Engineer: The target is the endolytic peptidoglycan transglycosylase RlpA from Zhongshania, and the binder is a nanobody.

Target sequence: MIEEPPVVVESGLASYYGDRHHNQKTASGERYRHELKTAAHRTLPLGSYVKVTNQKTGRSVLVRINDRGPFARGRIIDLSKSAFAEIGNTASGLLHVDVQVIE

Starting nanobody: QVQLQESGGGLVQPGGSLRLSCAASGSISRIYAMGWYRQVPGKERELVATIRSYGMTDFADSARGRFTISRGNAKNTVYLQMNNLKPEDTAVYYCWSYWADSDGELTWGQGTQVTVSS

Backbone model:
Amino acid sequence: MIEEPPVVVESGLASYYGDRHHNQKTASGERYRHELKTAAHRTLPLGSYVKVTNQKTGRSVLVRINDRGPFARGRIIDLSKSAFAEIGNTASGLLHVDVQVIE
Amino acid sequence: QVQLQESGGGLVQPGGSLRLSCAASGSISRIYAMGWYRQVPGKERELVATIRSYGMTDFADSARGRFTISRGNAKNTVYLQMNNLKPEDTAVYYCWSYWADSDGELTWGQGTQVTVSS
Repeated sequence: MIEEPPVVVESGLASYYGDRHHNQKTASGERYRHELKTAAHRTLPLGSYVKVTNQKTGRSVLVRINDRGPFARGRIIDLSKSAFAEIGNTASGLLHVDVQVIE
Repeated sequence: QVQLQESGGGLVQPGGSLRLSCAASGSISRIYAMGWYRQVPGKERELVATIRSYGMTDFADSARGRFTISRGNAKNTVYLQMNNLKPEDTAVYYCWSYWADSDGELTWGQGTQVTVSS
């Protein structure tokens, strides 16, 4: 029997981009758009896809890494506004999430 | 080896202003972000402000509306303009940077003391 390799999972806090960031350039050179399912991560390759799961509800969203950050302690990913809204309420500001690399 | 040199700290009255500066030297790989953390005695360091390579900025709630962050002409220099300072802003302020060839870790300066007291 062949065992699947462990899936890389990172857990921590997610936040999202604010309105003032709309159309600003990201580290990949493309512009941030609220409606696109994208995210910032400190180390994952730009262009990577990850599944972000809200730990409380189990809801998930697929995002493409196109930016670098966040840099606050405990915060592991910044989601586009639409991506955050798919798995949580933007009024909360923060979600506890698992990040799983899809590759 | 990357080094960060902070300056501009000091003693000010409540309601006053200070401008901190930070100059990075050493390795010339791509900078993704620079910014400021601070440490109040007896507490953990907390993020104050970030400026990303394309100008995008973020602030802690405690700093939003009172502080601004900008890049200097030298590209490897960042400024923190702190206005309407309060005694709660008293802390050691640390410049930090994040470079393309970092291992996921920030590079830190030695810190500059800011004291807000009557």

How does it sit?

Analyst: The structures and binding changes here all come from a computational model, not from measurement. Numbering runs sequentially along each chain. The binder's Ala33, Thr50, Trp96, Tyr98 and Leu106 gather around target Phe71. Its Arg52 forms salt bridges with target Asp67 and Asp78, its Asp58 with target Arg20, and its framework Glu44 with target Arg73. This design is our reference until another beats it.

Engineer: Round one makes Asp58→Asn in CDR2 and Tyr98→Arg in CDR3. Asp58 pairs with target Arg20, while Tyr98 lies against target Arg42 and Phe71 and hydrogen-bonds to the Arg42 backbone. True or false: predicted binding falls below the reference.

Analyst: True, far below, and the model finds no reliable pose. Removing a salt bridge and putting a positive charge beside target Arg42 could each be costly.

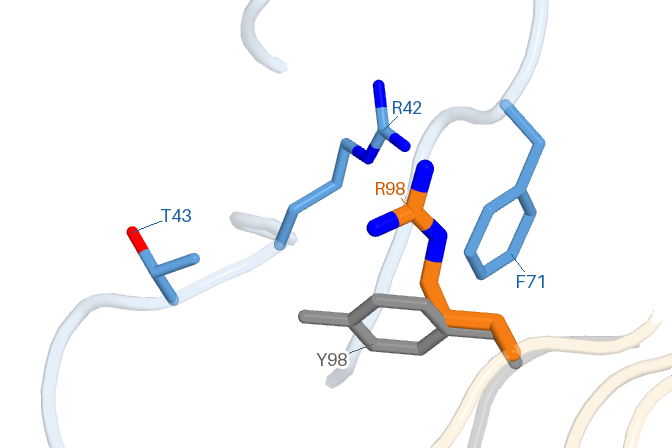
Tyr98→Arg overlaid on the reference pose near target Arg42, Thr43 and Phe71, with the old side chain gray, the new one orange and target residues blue. Throughout, dashed lines are the polar contacts of just the one model drawn; some don't hold up in repeat predictions, and the text doesn't count them.

Engineer: Round two makes Arg30→Asn in CDR1 and Tyr54→Leu in CDR2. Arg30 hydrogen-bonds to the backbone of target Ala27, and Tyr54 rests on target Lys25 and Thr26. Do they help, hurt or make no difference?

Analyst: They hurt predicted binding. Asn30 makes no lasting contact, while Leu54 touches target Lys25, Thr26 and Ala27. The lost hydrogen bond or the lost flat ring may be responsible.

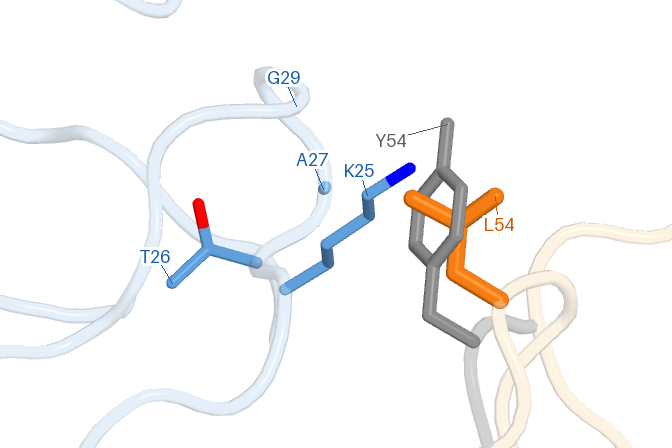
Tyr54→Leu beside target Lys25, Thr26 and Ala27.

Engineer: Round three makes Tyr32→Met and Ala33→Ile in CDR1. Tyr32 contacts target Ala27 and Arg68, and Ala33 meets target Phe71. How does the variant stack up against the reference?

Analyst: Far behind in predicted binding, with no dependable placement. Branched isoleucine may crowd target Phe71, and flexible methionine may substitute poorly for a ring.

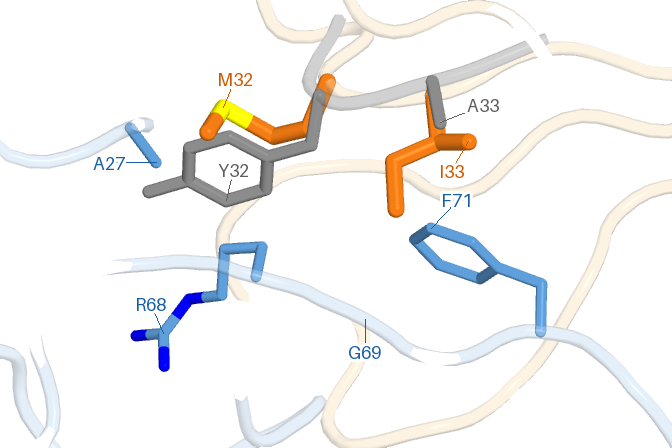
Tyr32→Met and Ala33→Ile overlaid on the reference pose near target Ala27, Arg68 and Phe71.

Engineer: Round four makes Arg52→Tyr in CDR2 and Gly104→Val in CDR3. Besides its salt bridges, Arg52 hydrogen-bonds to the backbone of target Arg68. Gly104's backbone bonds to target Arg42. True or false: the model expects weaker binding.

Analyst: True, much weaker, and it cannot settle on a pose. Tyrosine offers the target's aspartates no countercharge, and valine may resist a backbone shape that glycine allows.

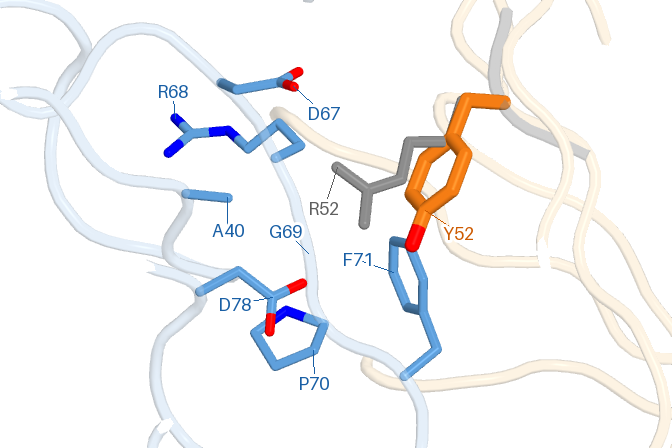
Arg52→Tyr overlaid on the reference pose near target Asp67, Arg68 and Asp78.

Engineer: Round five makes Tyr54→Trp, at the contact with target Lys25 and Thr26, and Gly104→Leu, at the backbone bond to target Arg42. How do you rate them?

Analyst: They hurt predicted binding badly, and no convincing complex emerges. Both add bulk, so crowding at either site is plausible.

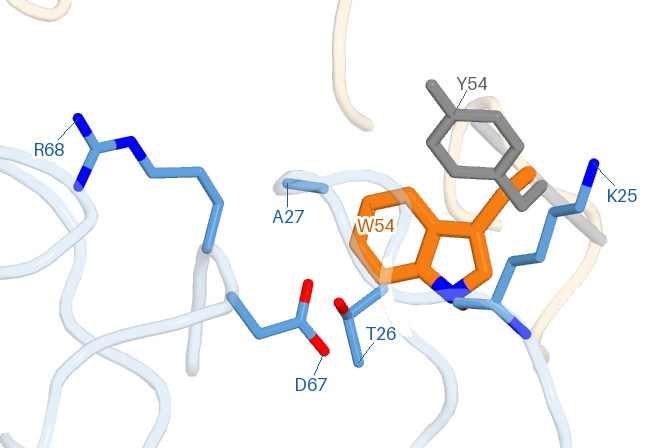
Tyr54→Trp overlaid on the reference pose near target Lys25, Thr26 and Ala27.

Engineer: Round six makes Tyr98→Phe and Ala100→Leu in CDR3. Tyr98 sits against target Arg42 and Phe71, bonding to the Arg42 backbone, while Ala100 has no stable contact. Where does this stand against the reference?

Analyst: Ahead in predicted binding, so it becomes the reference. Phe98 gives up the hydrogen bond but nestles against target Arg42, Arg68 and Phe71, and Leu100 grazes target Ala27 and Arg68. Better nonpolar packing may explain the gain, though neither replacement is isolated. It comes despite binder Arg30 and Arg52 losing their hydrogen bonds to the target backbone.

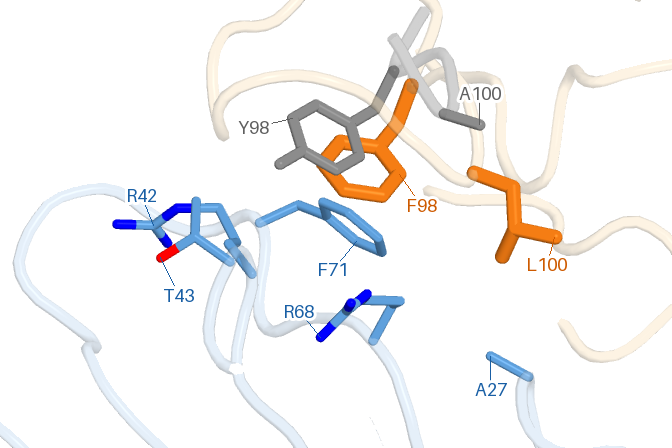
Tyr98→Phe and Ala100→Leu among target Ala27, Arg42, Arg68 and Phe71.

Engineer: Round seven makes Met56→Asn in CDR2 and Gly104→Gln. In this reference, Met56 lies against target His21 and Gln24, and Gly104 only brushes target Arg42 and Thr43. True or false: predicted binding drops.

Analyst: True, sharply. Asn56 keeps target Gln24 but loses His21, and Gln104 just skims target Thr43. Binder Tyr37 also loses its hydrogen bond to the backbone of target Arg73. Short, polar asparagine probably covers this helix-and-strand patch less well than methionine, though Gln104 may share the blame.

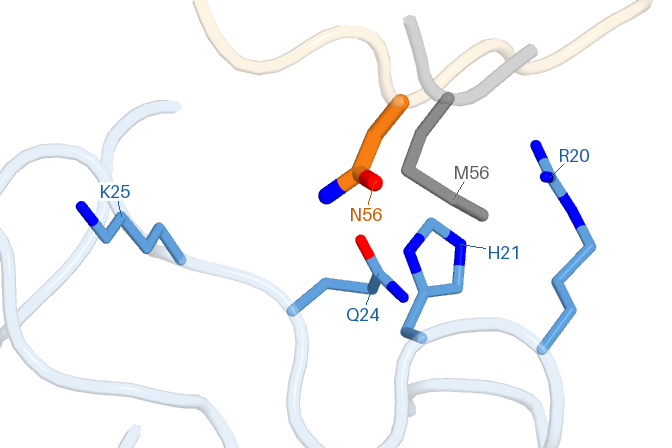
Met56→Asn near target Arg20, His21 and Gln24.

Engineer: Round eight makes Arg52→His and Phe98→Tyr. Arg52 now only grazes target Arg68 and Phe71, while Phe98 sits against both and target Arg42. Helpful, harmful or neutral?

Analyst: Very harmful in the prediction, with no trustworthy pose. The starting design docks with Tyr98, which casts suspicion on histidine, short and mostly uncharged, but the two are not separated.

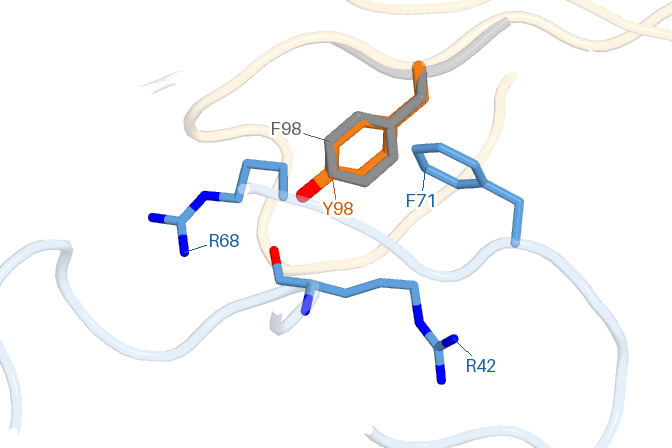
Phe98→Tyr overlaid on the reference pose near target Arg42, Arg68 and Phe71.

Engineer: Round nine makes Thr50→Trp in CDR2 and Phe98→Trp. Both old residues touch target Phe71, and Phe98 also meets target Arg42 and Arg68. How does this compare with the reference?

Analyst: It is predicted to trail far behind, and its placement is uncertain. Two large indole rings probably overfill the space around target Phe71.

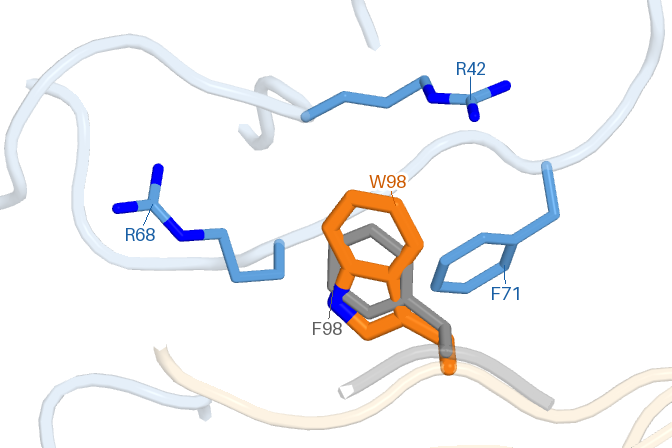
Phe98→Trp beside target Arg42, Arg68 and Phe71.

Engineer: Round ten makes Tyr32→Arg and Asp58→Asn. Tyr32 now contacts target Ala27, Arg68 and Phe71 and hydrogen-bonds to target Asp67. Asp58 pairs with target Arg20. True or false: expected binding is weaker.

Analyst: True, by a wide margin, and no firm pose appears. Both replacements make the binder more positive near target arginines, which may be repulsive. Asn58 also appears in round one, but never alone.

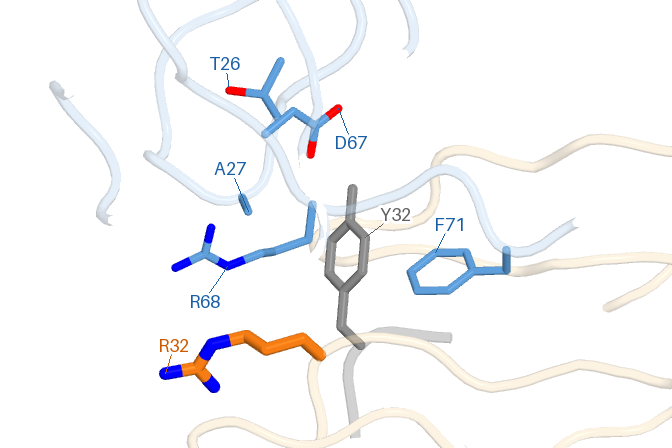
Tyr32→Arg near target Ala27, Asp67, Arg68 and Phe71.

Engineer: Round eleven makes Phe98→Tyr, amid target Arg42, Arg68 and Phe71, and Gly104→Glu, which lightly touches target Arg42 and Thr43 as glycine. What is your rating?

Analyst: They hurt predicted binding greatly. Tyr98 regains the hydrogen bond to the backbone of target Arg42 and keeps Arg68 and Phe71, but stops packing against Arg42. Glu104 finds no steady partner, despite that nearby positive charge. The loop may need glycine's flexibility, although these contacts don't explain so large a drop.

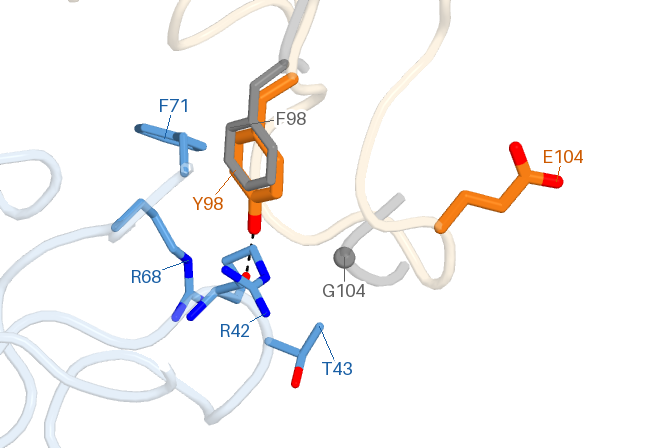
Phe98→Tyr and Gly104→Glu near target Arg42, Thr43, Arg68 and Phe71.

Engineer: Round twelve makes Arg30→Ser and Arg52→Lys. Arg30 has no lasting contact in this reference, and Arg52 just brushes target Arg68 and Phe71. How does the variant measure up?

Analyst: It is predicted to come out ahead, and becomes the reference. Ser30 stays clear of the target, while Lys52 forms a salt bridge with target Asp67 and a hydrogen bond to the Arg68 backbone. Binder Tyr32 gains a hydrogen bond to the backbone of target Ala27, and binder Thr57 a backbone bond to target His21. Lysine's compact charged tip may fit this loop better, though shedding Arg30's charge could also help.

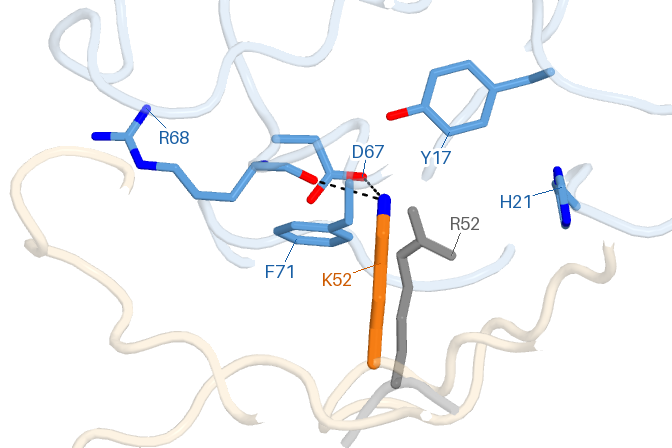
Arg52→Lys near target Asp67, Arg68 and Phe71.

Engineer: Round thirteen makes Met56→Gly and Phe98→Leu. Met56 now covers target Tyr17, His21 and Gln24, with a backbone bond to Gln24. Phe98 still meets target Arg42, Arg68 and Phe71. True or false: this binds less well in the model.

Analyst: True, far less well. Gly56 loses hold of the target, and Leu98 keeps target Arg68 and Phe71 but not Arg42. Nearby packing shifts, and binder Lys52 and Thr57 lose their bonds to target Arg68 and His21. Both smaller residues probably leave gaps.

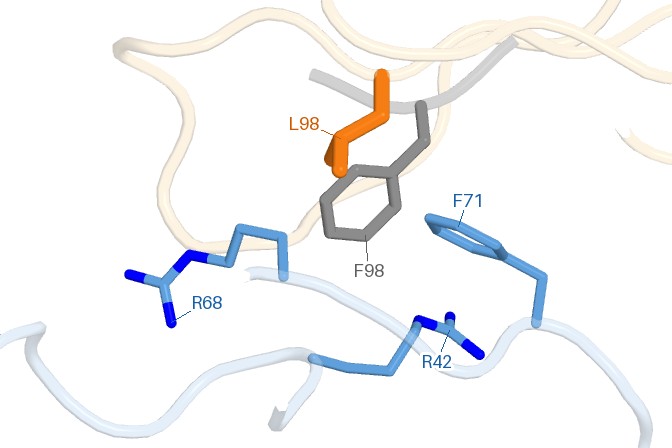
Phe98→Leu beside target Arg42, Arg68 and Phe71.

Engineer: Round fourteen makes Ala33→Met and Phe98→Arg. Both old residues lie against target Phe71, with Phe98 also touching target Arg42 and Arg68. Do they help, hurt or neither?

Analyst: They hurt severely in the prediction, leaving no credible pose. Arg98 would put a positive charge between target arginines, and Met33 may be too large for alanine's space.

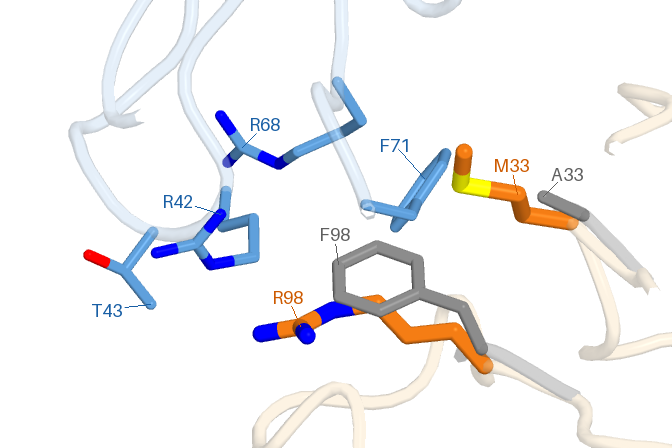
Phe98→Arg and Ala33→Met overlaid on the reference pose near target Arg42, Arg68 and Phe71.

Engineer: Round fifteen makes Tyr32→Leu and Phe98→Leu. Tyr32 rests on target Ala27 and Arg68 and hydrogen-bonds to Asp67 and the Ala27 backbone. Phe98 spans target Arg42, Arg68 and Phe71. Ahead of the reference, behind or level?

Analyst: Far behind in computed binding. Leu32 only grazes target Arg68, Leu98 keeps just target Phe71, and binder Met56 stops packing against target Gln24. Leucine has neither a hydroxyl nor a flat face, so being hydrophobic is apparently not enough.

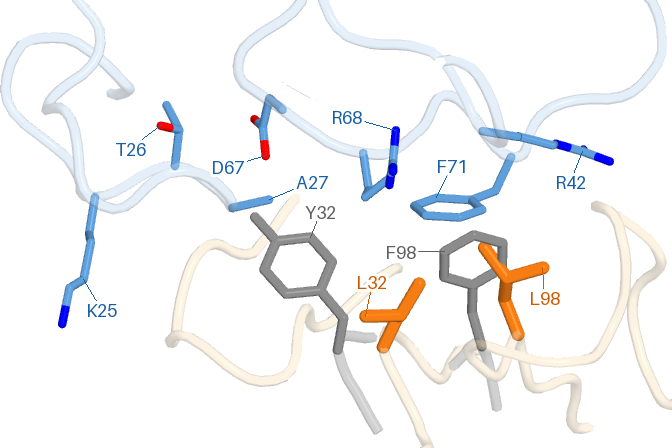
Tyr32→Leu and Phe98→Leu among target Ala27, Arg42, Asp67, Arg68 and Phe71.

Engineer: Round sixteen makes Lys52→Trp and Phe98→Ile. Lys52 engages target Asp67 and the Arg68 backbone, and Phe98 contacts target Arg42, Arg68 and Phe71. True or false: predicted binding weakens.

Analyst: True, greatly, and the model cannot place the binder with any certainty. Tryptophan removes the salt bridge and adds bulk, while isoleucine probably cannot match the ring's reach.

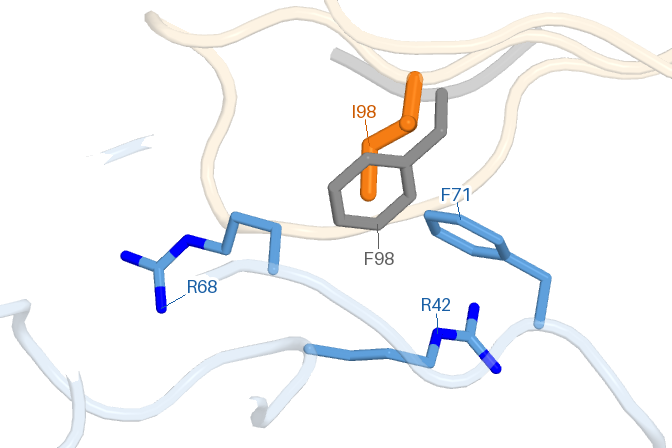
Phe98→Ile beside target Arg42, Arg68 and Phe71.

Engineer: Which design is best overall?

Analyst: The one from round twelve, carrying Arg30→Ser, Arg52→Lys, Tyr98→Phe and Ala100→Leu. It is predicted to bind far better than the start, with a confidently modelled interface.

Final nanobody: QVQLQESGGGLVQPGGSLRLSCAASGSISSIYAMGWYRQVPGKERELVATIKSYGMTDFADSARGRFTISRGNAKNTVYLQMNNLKPEDTAVYYCWSFWLDSDGELTWGQGTQVTVSS

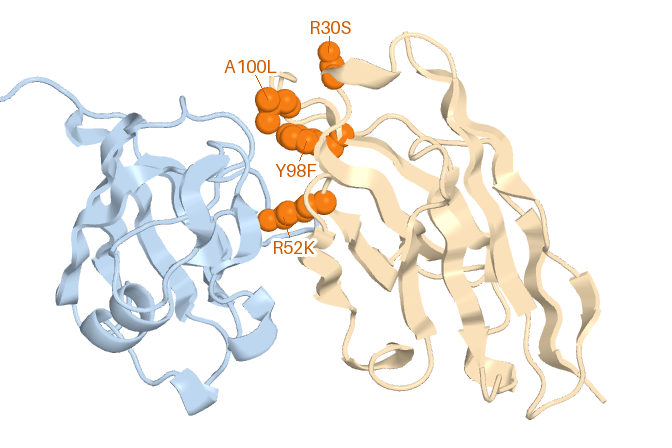
The whole final complex, with the target pale blue, the binder pale orange and side chains that differ from the start as orange spheres.

Engineer: What does this target want from a binder?

Analyst: Replacements come in pairs, so single-position preferences are inferences. The predictions favor enclosing target Phe71 with small residues at binder positions 33 and 50, alongside Trp96 and Phe98, whose ring also meets target Arg42 and Arg68. They favor a positive charge at binder position 52, preferably lysine, facing target Asp67, and Tyr32 for both packing and hydrogen bonding. Binder Tyr54 and Met56 cover the target's strand and helix, while Asp58 and Glu44 answer target Arg20 and Arg73. Ser30 and Leu100 are carried along without firm contacts.

The predictions argue against extra bulk around target Phe71, positive charge at binder positions 32 or 98, aliphatic substitutes for the binder's contacting rings, shortening its Met56, neutralizing its positions 52 or 58, and adding a side chain at its Gly104.